# Designing an antibody against MazF2

MazF2 is a probable endoribonuclease from Mycobacterium tuberculosis. The site considered here runs along a loop and the strand that follows it, and takes in a second loop and nearby helices. Its surface mixes hydrophobic side chains with acidic residues and arginines.

Target sequence: MRRGELWFAATPGGDRPVLVLTRDPVADRIGAVVVVALTRTRRGLVSELELTAVENRVPSDCVVNFDNIHTLPRTAFRRRITRLSPARLHEACQTLRASTGC

The binder is an antibody Fv, the paired variable domains of a heavy and a light chain.

Starting sequences: VH: EVQLLESGGGLVQPGGSLRLSCAASGFKLSEYSMSWVRQAPGKGLEWVSSIESSGGSTYYADSVKGRFTISRDNSKNTLYLQMNSLRAEDTAVYYCARTPPPSGSSSWALEVWGQGTTVTVSS VL: QAVLTQPASLSASPGASASLTCTLRSGISAELYRFYWYQQKPGSPPQYLLRYFPGYPKQQGSGVPSRFSGSKDASANAGILLISGLQSEDEADYYCMILYNDKRVFGGGTKLTVL

Computed backbone of the complex, before any changes:
């Protein structure tokens, strides 16, 4: 898996889409990969990045929920869905900064 | 050119019904979140309803919930608002609006607006 | 209690700056929400101006001048629209909006007069 890809993966909260954040090329070599879960509920928070189902080939419109960050082993990744564009990945990074206070 | 054109407004008595249409051109309506926003004469903007691009989720303001239904027909590239049990306070200009492109900076903004259609609920 | 409150009117001189506030109701923190801003001139539909999102360089809607900018004021629990170098065409109604639990919520609007 590579940074900016969406994968269907096993998380502690169940199987769901996740966004890979671990930097390239490290994401394919490290034992634990940093991901952010996608959720359907939209609270409207600064920690949320909206994704559309059509553009991003996800099952439904959803948000990348940066209050829901995990580290997952590479064996948790089941199948690749798509990869965010560079502009969308940049927006994801800004959302992470807002969420964490960095 | 991206355009939204509302129609179906008019004069109706309290308790009556109207169906508003919003014809979209220059983009596929099915790919965007769409909203209805109204503005009573001399008043501010009030969000009424939204429908998501996936065609699943719909959302309503508390003031219209149970009376209004948002829908779309992707084959006609048209958004609808079915308004039932109309009240005097529903008198407004009704705008349809579209979010930014899905491939850009995604947001909940309402970027593209129609010119509006007027609904008057009066005895 | 309205979720968002805006002053009904504001006046400022040409060339000056105007600071338009959008205050969240007590119990809802402005630090947690994105603020979206719209301009509406008489007889016209609203026009999207911008959203405030710290650190992201492109905040403006299409064709919106860079003299329009957004920020937040944590001590006032408010989103801020700043218009610098005021011009006569900036005279309009201005609305803020947030997404709040799957609903879009507008403020009551501020009429800006440029004298």
């Amino acid at each position: 898996m590579r940074r900016g890809e969406l994968w269907f993966a096993a998380t502690p909260g169940g199987d769901r889409p996740v966004l890979v954040l671990t930097r390239d090329p490290v994401a394919d070599r490290i034992g634990a990969v940093v991901v952010v879960a996608l959720t359907r509920t939209r609270r409207g928070l600064v920690s949320e990045l909206e994704l559309t189902a059509v553009e991003n080939r996800v099952p439904s419109d959803c948000v990348v929920n940066f209050d829901n960050i995990h580290t997952l082993p590479r064996t948790a990744f089941r199948r690749r869905i798509t990869r965010l564009s560079p502009a969308r990945l940049h927006e994801a990074c800004q959302t992470l900064r807002a969420s964490t206070g960095c | 050119e991206v355009q939204l054109l509302e129609s179906g407004g008019g004069l109706v008595q309290p308790g009556g019904s109207l169906r508003l249409s919003c014809a979209a051109s220059g983009f596929k309506l099915s790919e965007y979140s769409m909203s209805w926003v109204r503005q009573a004469p001399g008043k501010g903007l009030e969000w009424v309803s939204s429908i998501e691009s996936s065609g699943g989720s719909t959302y309503y303001a508390d003031s219209v919930k149970g009376r209004f239904t948002i829908s779309r027909d992707n084959s006609k590239n048209t958004l609808y608002l079915q308004m039932n049990s109309l009240r005097a306070e529903d008198t407004a200009v009704y705008y349809c609006a579209r979010t930014p492109p899905p491939s850009g900076s995604s947001s909940w903004a309402l970027e593209v607006w129609g010119q509006g259609t007027t609904v008057t609920v009066s005895s | 209690q309205a979720v968002l409150t805006q002053p009904a009117s504001l006046s400022a001189s040409p060339g000056a700056s105007a600071s338009l506030t959008c205050t969240l109701r007590s119990g809802i923190s402005a630090e947690l929400y994105r603020f979206y801003w719209y301009q509406q001139k008489p007889g016209s539909p609203p026009q999207y101006l911008l959203r405030y999102f710290p650190g992201y360089p492109k905040q403006q809607g299409s064709g919106v001048p860079s003299r329009f900018s957004g920020s937040k004021d944590a001590s006032a629990n408010a989103g801020i629209l700043l218009i610098s170098g005021l011009q006569s065409e900036d005279e309009a109604d201005y609305y803020c909006m947030i997404l709040y639990n799957d609903k879009r919520v507008f403020g009551g609007g501020t009429k800006l007069t440029v004298l």

All structures and effects on binding described here are predicted by computer, and none has been measured in a laboratory. Antibody residues are marked heavy or light, and all others belong to MazF2. Numbering is sequential along each chain, with no antibody scheme applied. Each design makes one substitution in the template, meaning the best design so far.

1. What happens with heavy Pro101Arg, in CDR-H3? By the model, this design is about as likely to bind as the starting antibody. Neither the proline nor the arginine keeps a steady contact with MazF2, so the added charge finds no lasting partner. Elsewhere, heavy Ser54 comes to touch Thr52 and Val54, and the backbone of heavy Pro102 forms a hydrogen bond with Arg88, without evident benefit. The starting antibody remains the template.

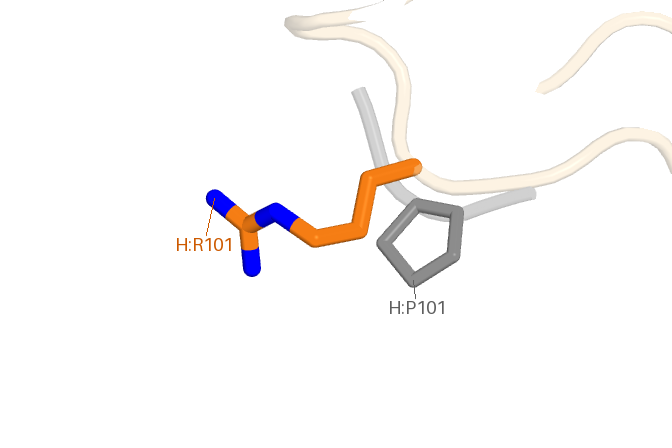
Heavy Pro101Arg, with the old binder laid onto the new pose, the old side chain gray and the new one orange; target residues, blue in close-ups, are too distant to be drawn here. The close-ups each come from a single predicted structure, whose polar contacts are dashed; the text counts only contacts that most of the models share.

2. How does light Phe53Ala, in CDR-L2, affect the complex? The model finds the design more likely to bind. The phenylalanine rests against Gln94 on a target helix, whereas the alanine only grazes Val46. Nearby, light Tyr56 gains a hydrogen bond to the backbone of Val46. Removing the ring may let this antibody loop settle closer to the target loop. Light Ala53 goes into the template.

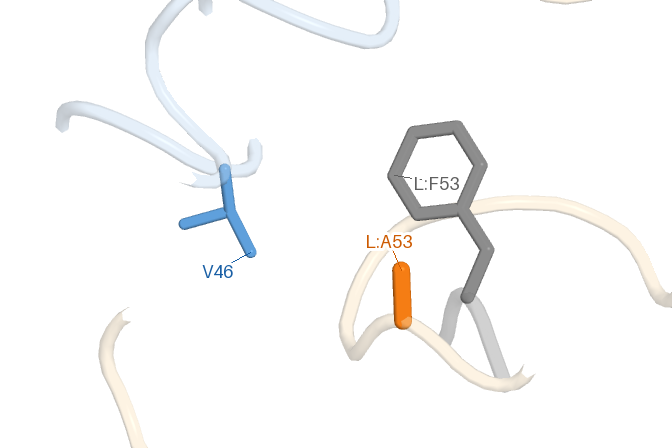
Light Phe53Ala beside target Val46, with the old binder laid onto the new pose.

3. What does heavy Glu52Trp do in CDR-H2? Binding becomes slightly less likely, by the model. The glutamate touches Arg42 and Asp61 and forms a salt bridge with Arg42, although it sits near the negative charges of Glu50 and Asp61. Tryptophan removes that repulsion and lies against Arg42, Glu50, Asp61 and Cys62, but gives up the salt bridge. Heavy Tyr59 also loses touch with Arg42, and heavy Ser106 and heavy Trp108 lose contacts with Glu50. These losses seem to narrowly outweigh the gains, and the template keeps its glutamate.

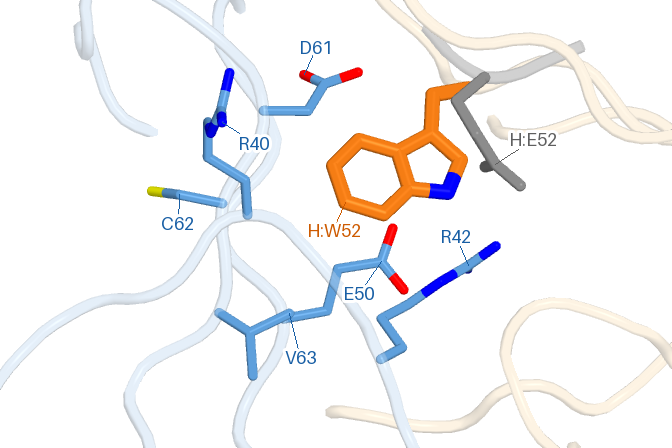
Heavy Glu52Trp among target Arg40, Arg42, Glu50, Asp61, Cys62 and Val63.

4. How does the design with light Leu99Phe, in CDR-L3, fare? It is more likely to bind, according to the model. Leucine touches Arg42 and Gly44, while phenylalanine here touches only Arg42. Light Asp102 also loses its packing against Arg42 and a hydrogen bond to that residue's backbone. A flat aromatic ring may suit the arginine better than a branched side chain does, but the contacts alone do not explain the gain. The template now carries light Phe99 alongside light Ala53.

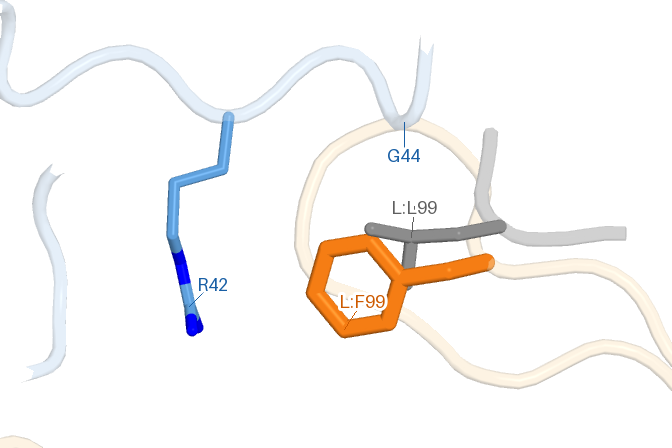
Light Leu99Phe next to target Arg42 and Gly44.

5. What comes of adding a hydroxyl to that ring, with light Phe99Tyr? The model rates this design less likely to bind. Tyrosine keeps the Arg42 contact and reaches Gly44, and heavy Ser53 gains hydrogen bonding to Asp61, so the contacts offer no clear cause. One possibility is that the hydroxyl, which makes no hydrogen bond to the target, is shielded from water without compensation. Light Phe99 stays.

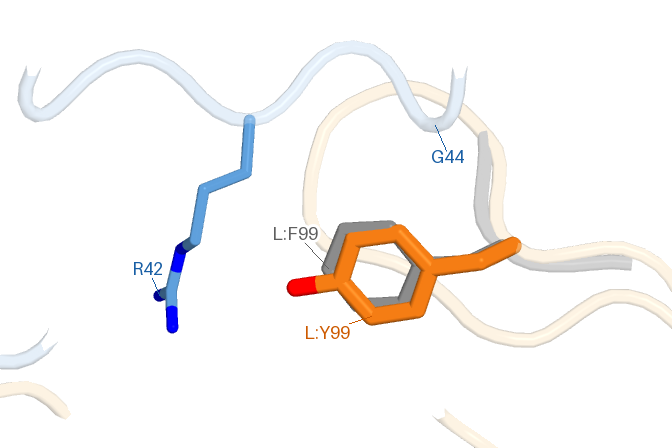
Light Phe99Tyr with target Arg42 and Gly44.

6. Does light Leu32Arg, in CDR-L1, change the outlook? The modelled likelihood of binding is about the same. Both residues form a backbone-to-backbone hydrogen bond with Val46, an interaction that needs no particular side chain. Arginine also leans against Leu45, but that appears to add little, and the template retains leucine.

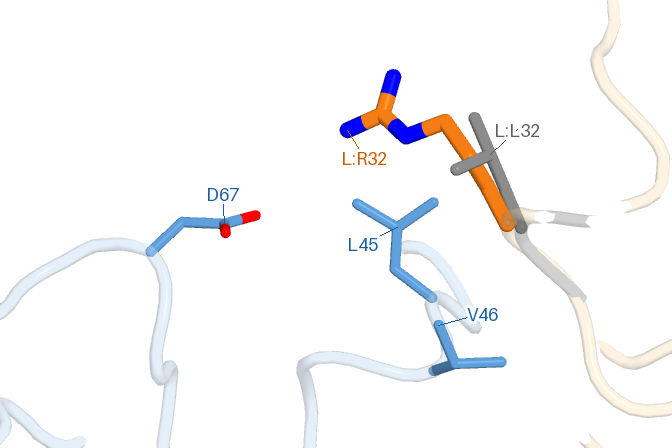
Light Leu32Arg near target Leu45, Val46 and Asp67.

7. What is the effect of light Tyr56Ser, in CDR-L2? The design is roughly as likely to bind as the template, by the model. Tyrosine lies against Val46, Thr95 and Ala98, with hydrogen bonds to Thr95 and the Val46 backbone. Serine has no lasting contact, and light Pro57 loses touch with Gln94. New hydrogen bonds from the backbones of heavy Ser105 to Glu91 and light Asn101 to Arg42 may compensate, or the tyrosine may contribute less than its contacts suggest. The substitution is not carried forward.

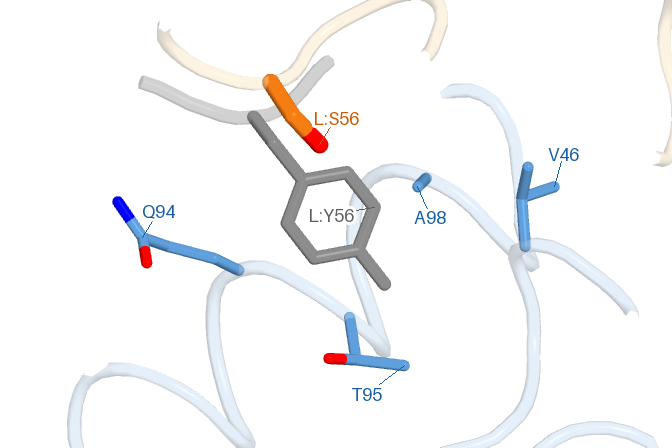
Light Tyr56Ser with target Val46, Gln94, Thr95 and Ala98.

8. Where does light Leu32Ile leave the design? The model sees little change in how likely it is to bind. Isoleucine preserves the backbone hydrogen bond with Val46 and adds contact with Leu45, just as arginine does. With leucine, isoleucine and arginine faring alike, the backbone is probably what matters at this position. The template is unchanged.

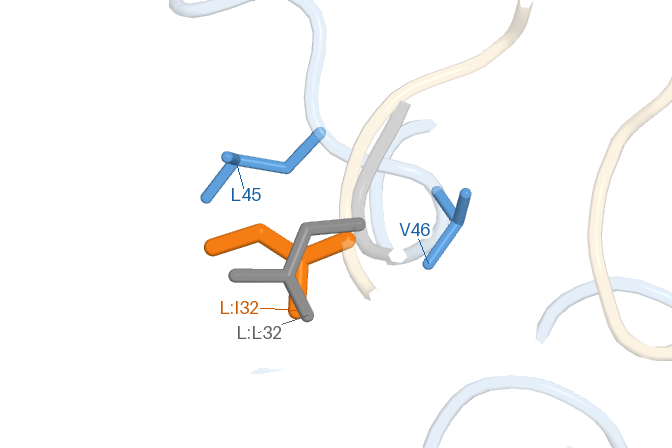
Light Leu32Ile beside target Leu45 and Val46.

9. How does the interface take light Phe99Trp? By the model, the antibody becomes less likely to bind. Tryptophan touches Gly44 as well as Arg42 and donates a hydrogen bond to the Arg42 backbone. Around that same arginine, heavy Glu52 gains packing and heavy Tyr59 loses it. These changes do not clearly explain the result. Since tyrosine also falls short, the position may disfavor rings larger or more polar than phenylalanine, which remains in the template.

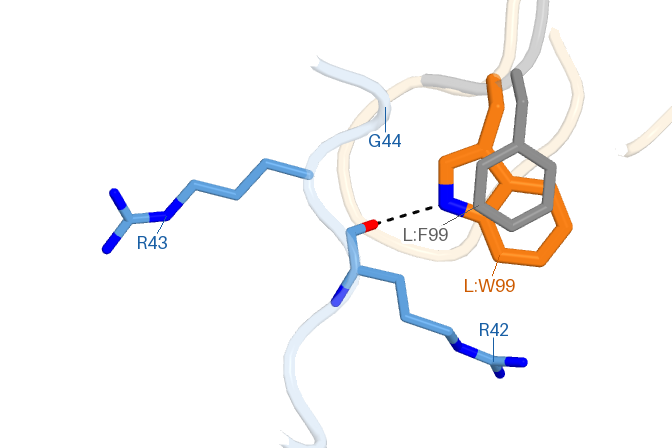
Light Phe99Trp alongside target Arg42, Arg43 and Gly44.

10. What follows from heavy Ser54Tyr, in CDR-H2? Binding is about as likely as before, in the model's estimate. Serine touches Ala53, and its backbone forms a hydrogen bond with Ser60. Tyrosine loses that bond but covers both Ala53 and Val54, while heavy Glu52 picks up a hydrogen bond to Ser60. The exchange looks roughly even, and serine stays.

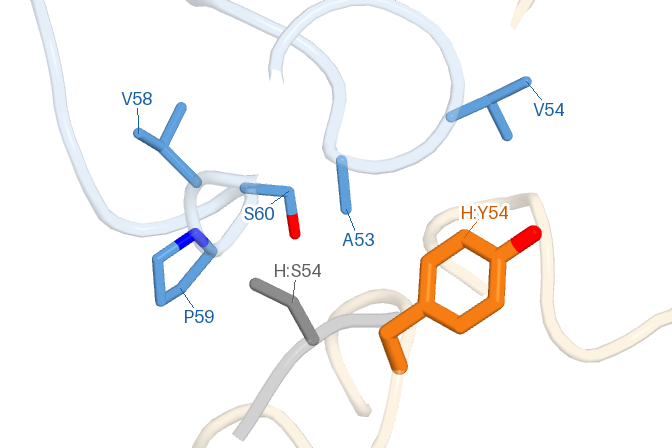
Heavy Ser54Tyr near target Ala53, Val54, Val58, Pro59 and Ser60.

11. What about heavy Ser54Leu at the same position? The model judges it neither clearly more nor less likely to bind. Leucine touches Ala53 and the stretch from Val58 to Asp61, and its backbone hydrogen bond goes to Asp61 in place of Ser60. As with tyrosine, wider contact brings no clear reward, which suggests a tolerant position. The template keeps heavy Ser54.

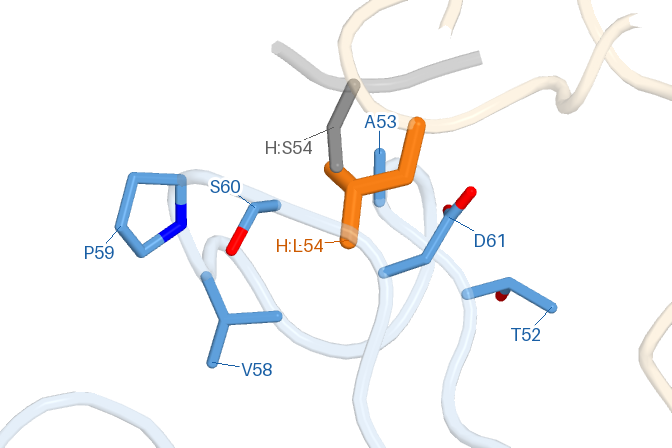
Heavy Ser54Leu among target Thr52, Ala53, Val58, Pro59, Ser60 and Asp61.

12. How does light Arg34Tyr, in CDR-L1, turn out? This design is more likely to bind, by the model. Arginine touches Val46 and forms hydrogen bonds to the backbones of Leu45 and Glu48, whereas tyrosine keeps only the Val46 contact. An uncharged ring may suit this hydrophobic spot better, since partly burying a charge is costly. Shifts elsewhere could also matter: light Leu32 gains contact with Leu45, and hydrogen bonds form from heavy Ser53 to Asp61 and from the heavy Pro102 backbone to Arg88, although light Tyr56 loses its bond to Val46. Light Tyr34 joins the template.

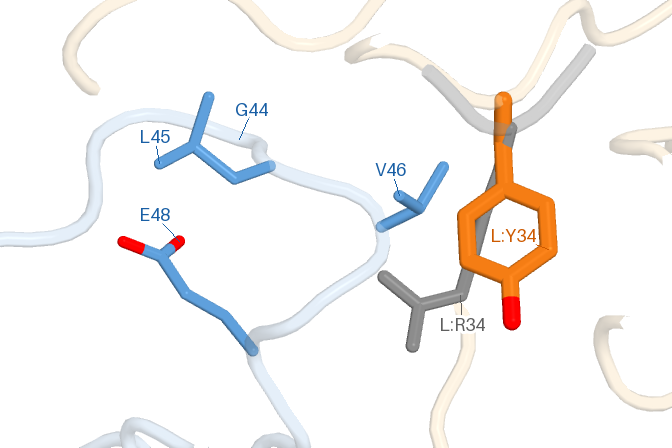
Light Arg34Tyr with target Gly44, Leu45, Val46 and Glu48.

13. Does heavy Ser57Asp, in CDR-H2, make a difference? The predicted chance of binding hardly moves. Neither serine nor aspartate stays in contact with MazF2. Nearby heavy Ser54 gains contacts with Ser60 and Asp61, but as in the earlier designs, extra contact there seems to count for little. The aspartate is not adopted.

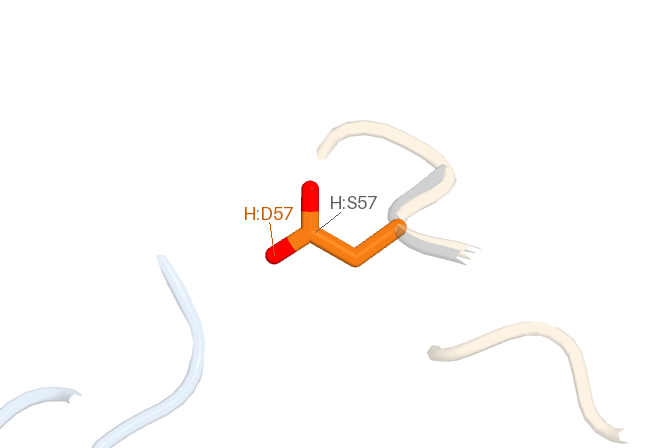
Heavy Ser57Asp, with no target residue near enough to be drawn.

14. What results from light Tyr34Trp? By the model, it is about as likely to bind as the template. Both rings rest against Val46, consistent with either aromatic residue suiting this spot. Elsewhere, gains and losses appear to balance: heavy Pro102, for example, trades its hydrogen bond with Arg88 for contact with Glu55. Light Tyr34 is retained.

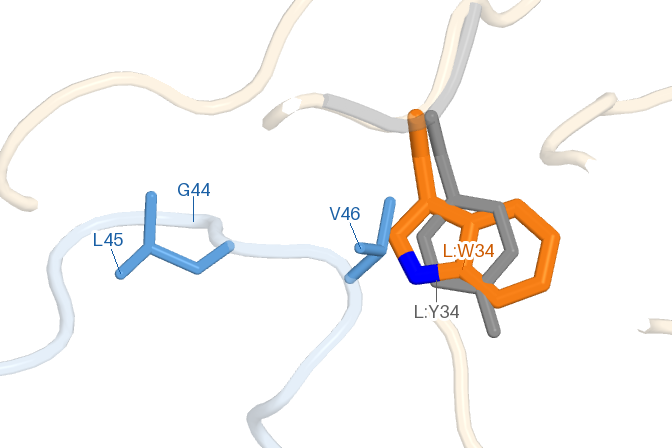
Light Tyr34Trp beside target Gly44, Leu45 and Val46.

The best design overall is design 12, which combines light Phe53Ala, light Leu99Phe and light Arg34Tyr with an unchanged heavy chain. By the model, it is far more likely to bind than the starting antibody, and its interface is predicted with confidence.

Final sequences: VH: EVQLLESGGGLVQPGGSLRLSCAASGFKLSEYSMSWVRQAPGKGLEWVSSIESSGGSTYYADSVKGRFTISRDNSKNTLYLQMNSLRAEDTAVYYCARTPPPSGSSSWALEVWGQGTTVTVSS VL: QAVLTQPASLSASPGASASLTCTLRSGISAELYYFYWYQQKPGSPPQYLLRYAPGYPKQQGSGVPSRFSGSKDASANAGILLISGLQSEDEADYYCMIFYNDKRVFGGGTKLTVL

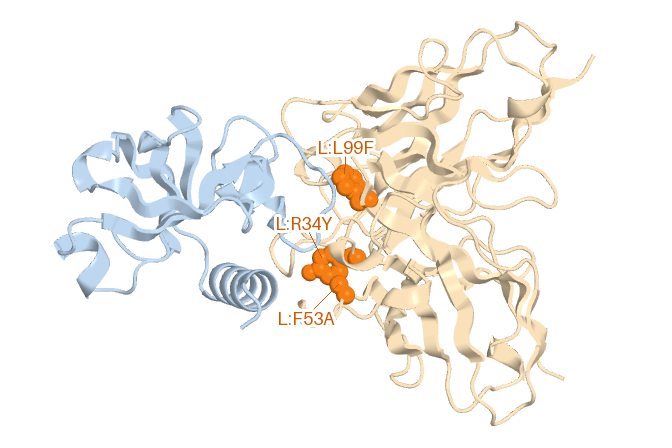
The whole final complex, with MazF2 pale blue, the antibody pale orange and the side chains that differ from the start shown as orange spheres.

The predictions favor a binder that follows the MazF2 loop from Arg42 to Val46. Light Leu32, light Asn101 and light Asp102 pair with its backbone, and light Tyr33 covers Gly44 and Leu45. Arg42 is held by salt bridges from heavy Glu52 and light Asp102, with light Phe99 against it. Heavy Ser106 and heavy Trp108 engage the adjoining strand around Glu50, though no substitution tests their importance.

The favored side chains are phenylalanine at light 99, tyrosine or tryptophan at light 34, a small alanine at light 53 and, by a slight margin, glutamate over tryptophan at heavy 52. The predictions argue against tyrosine or tryptophan at light 99, arginine at light 34 and phenylalanine at light 53. They are largely indifferent to the substitutions tried at light 32 and 56 and heavy 54, 57 and 101. On this surface, suitable chemistry around Arg42 and Val46 appears to matter more for predicted binding than simply adding contacts.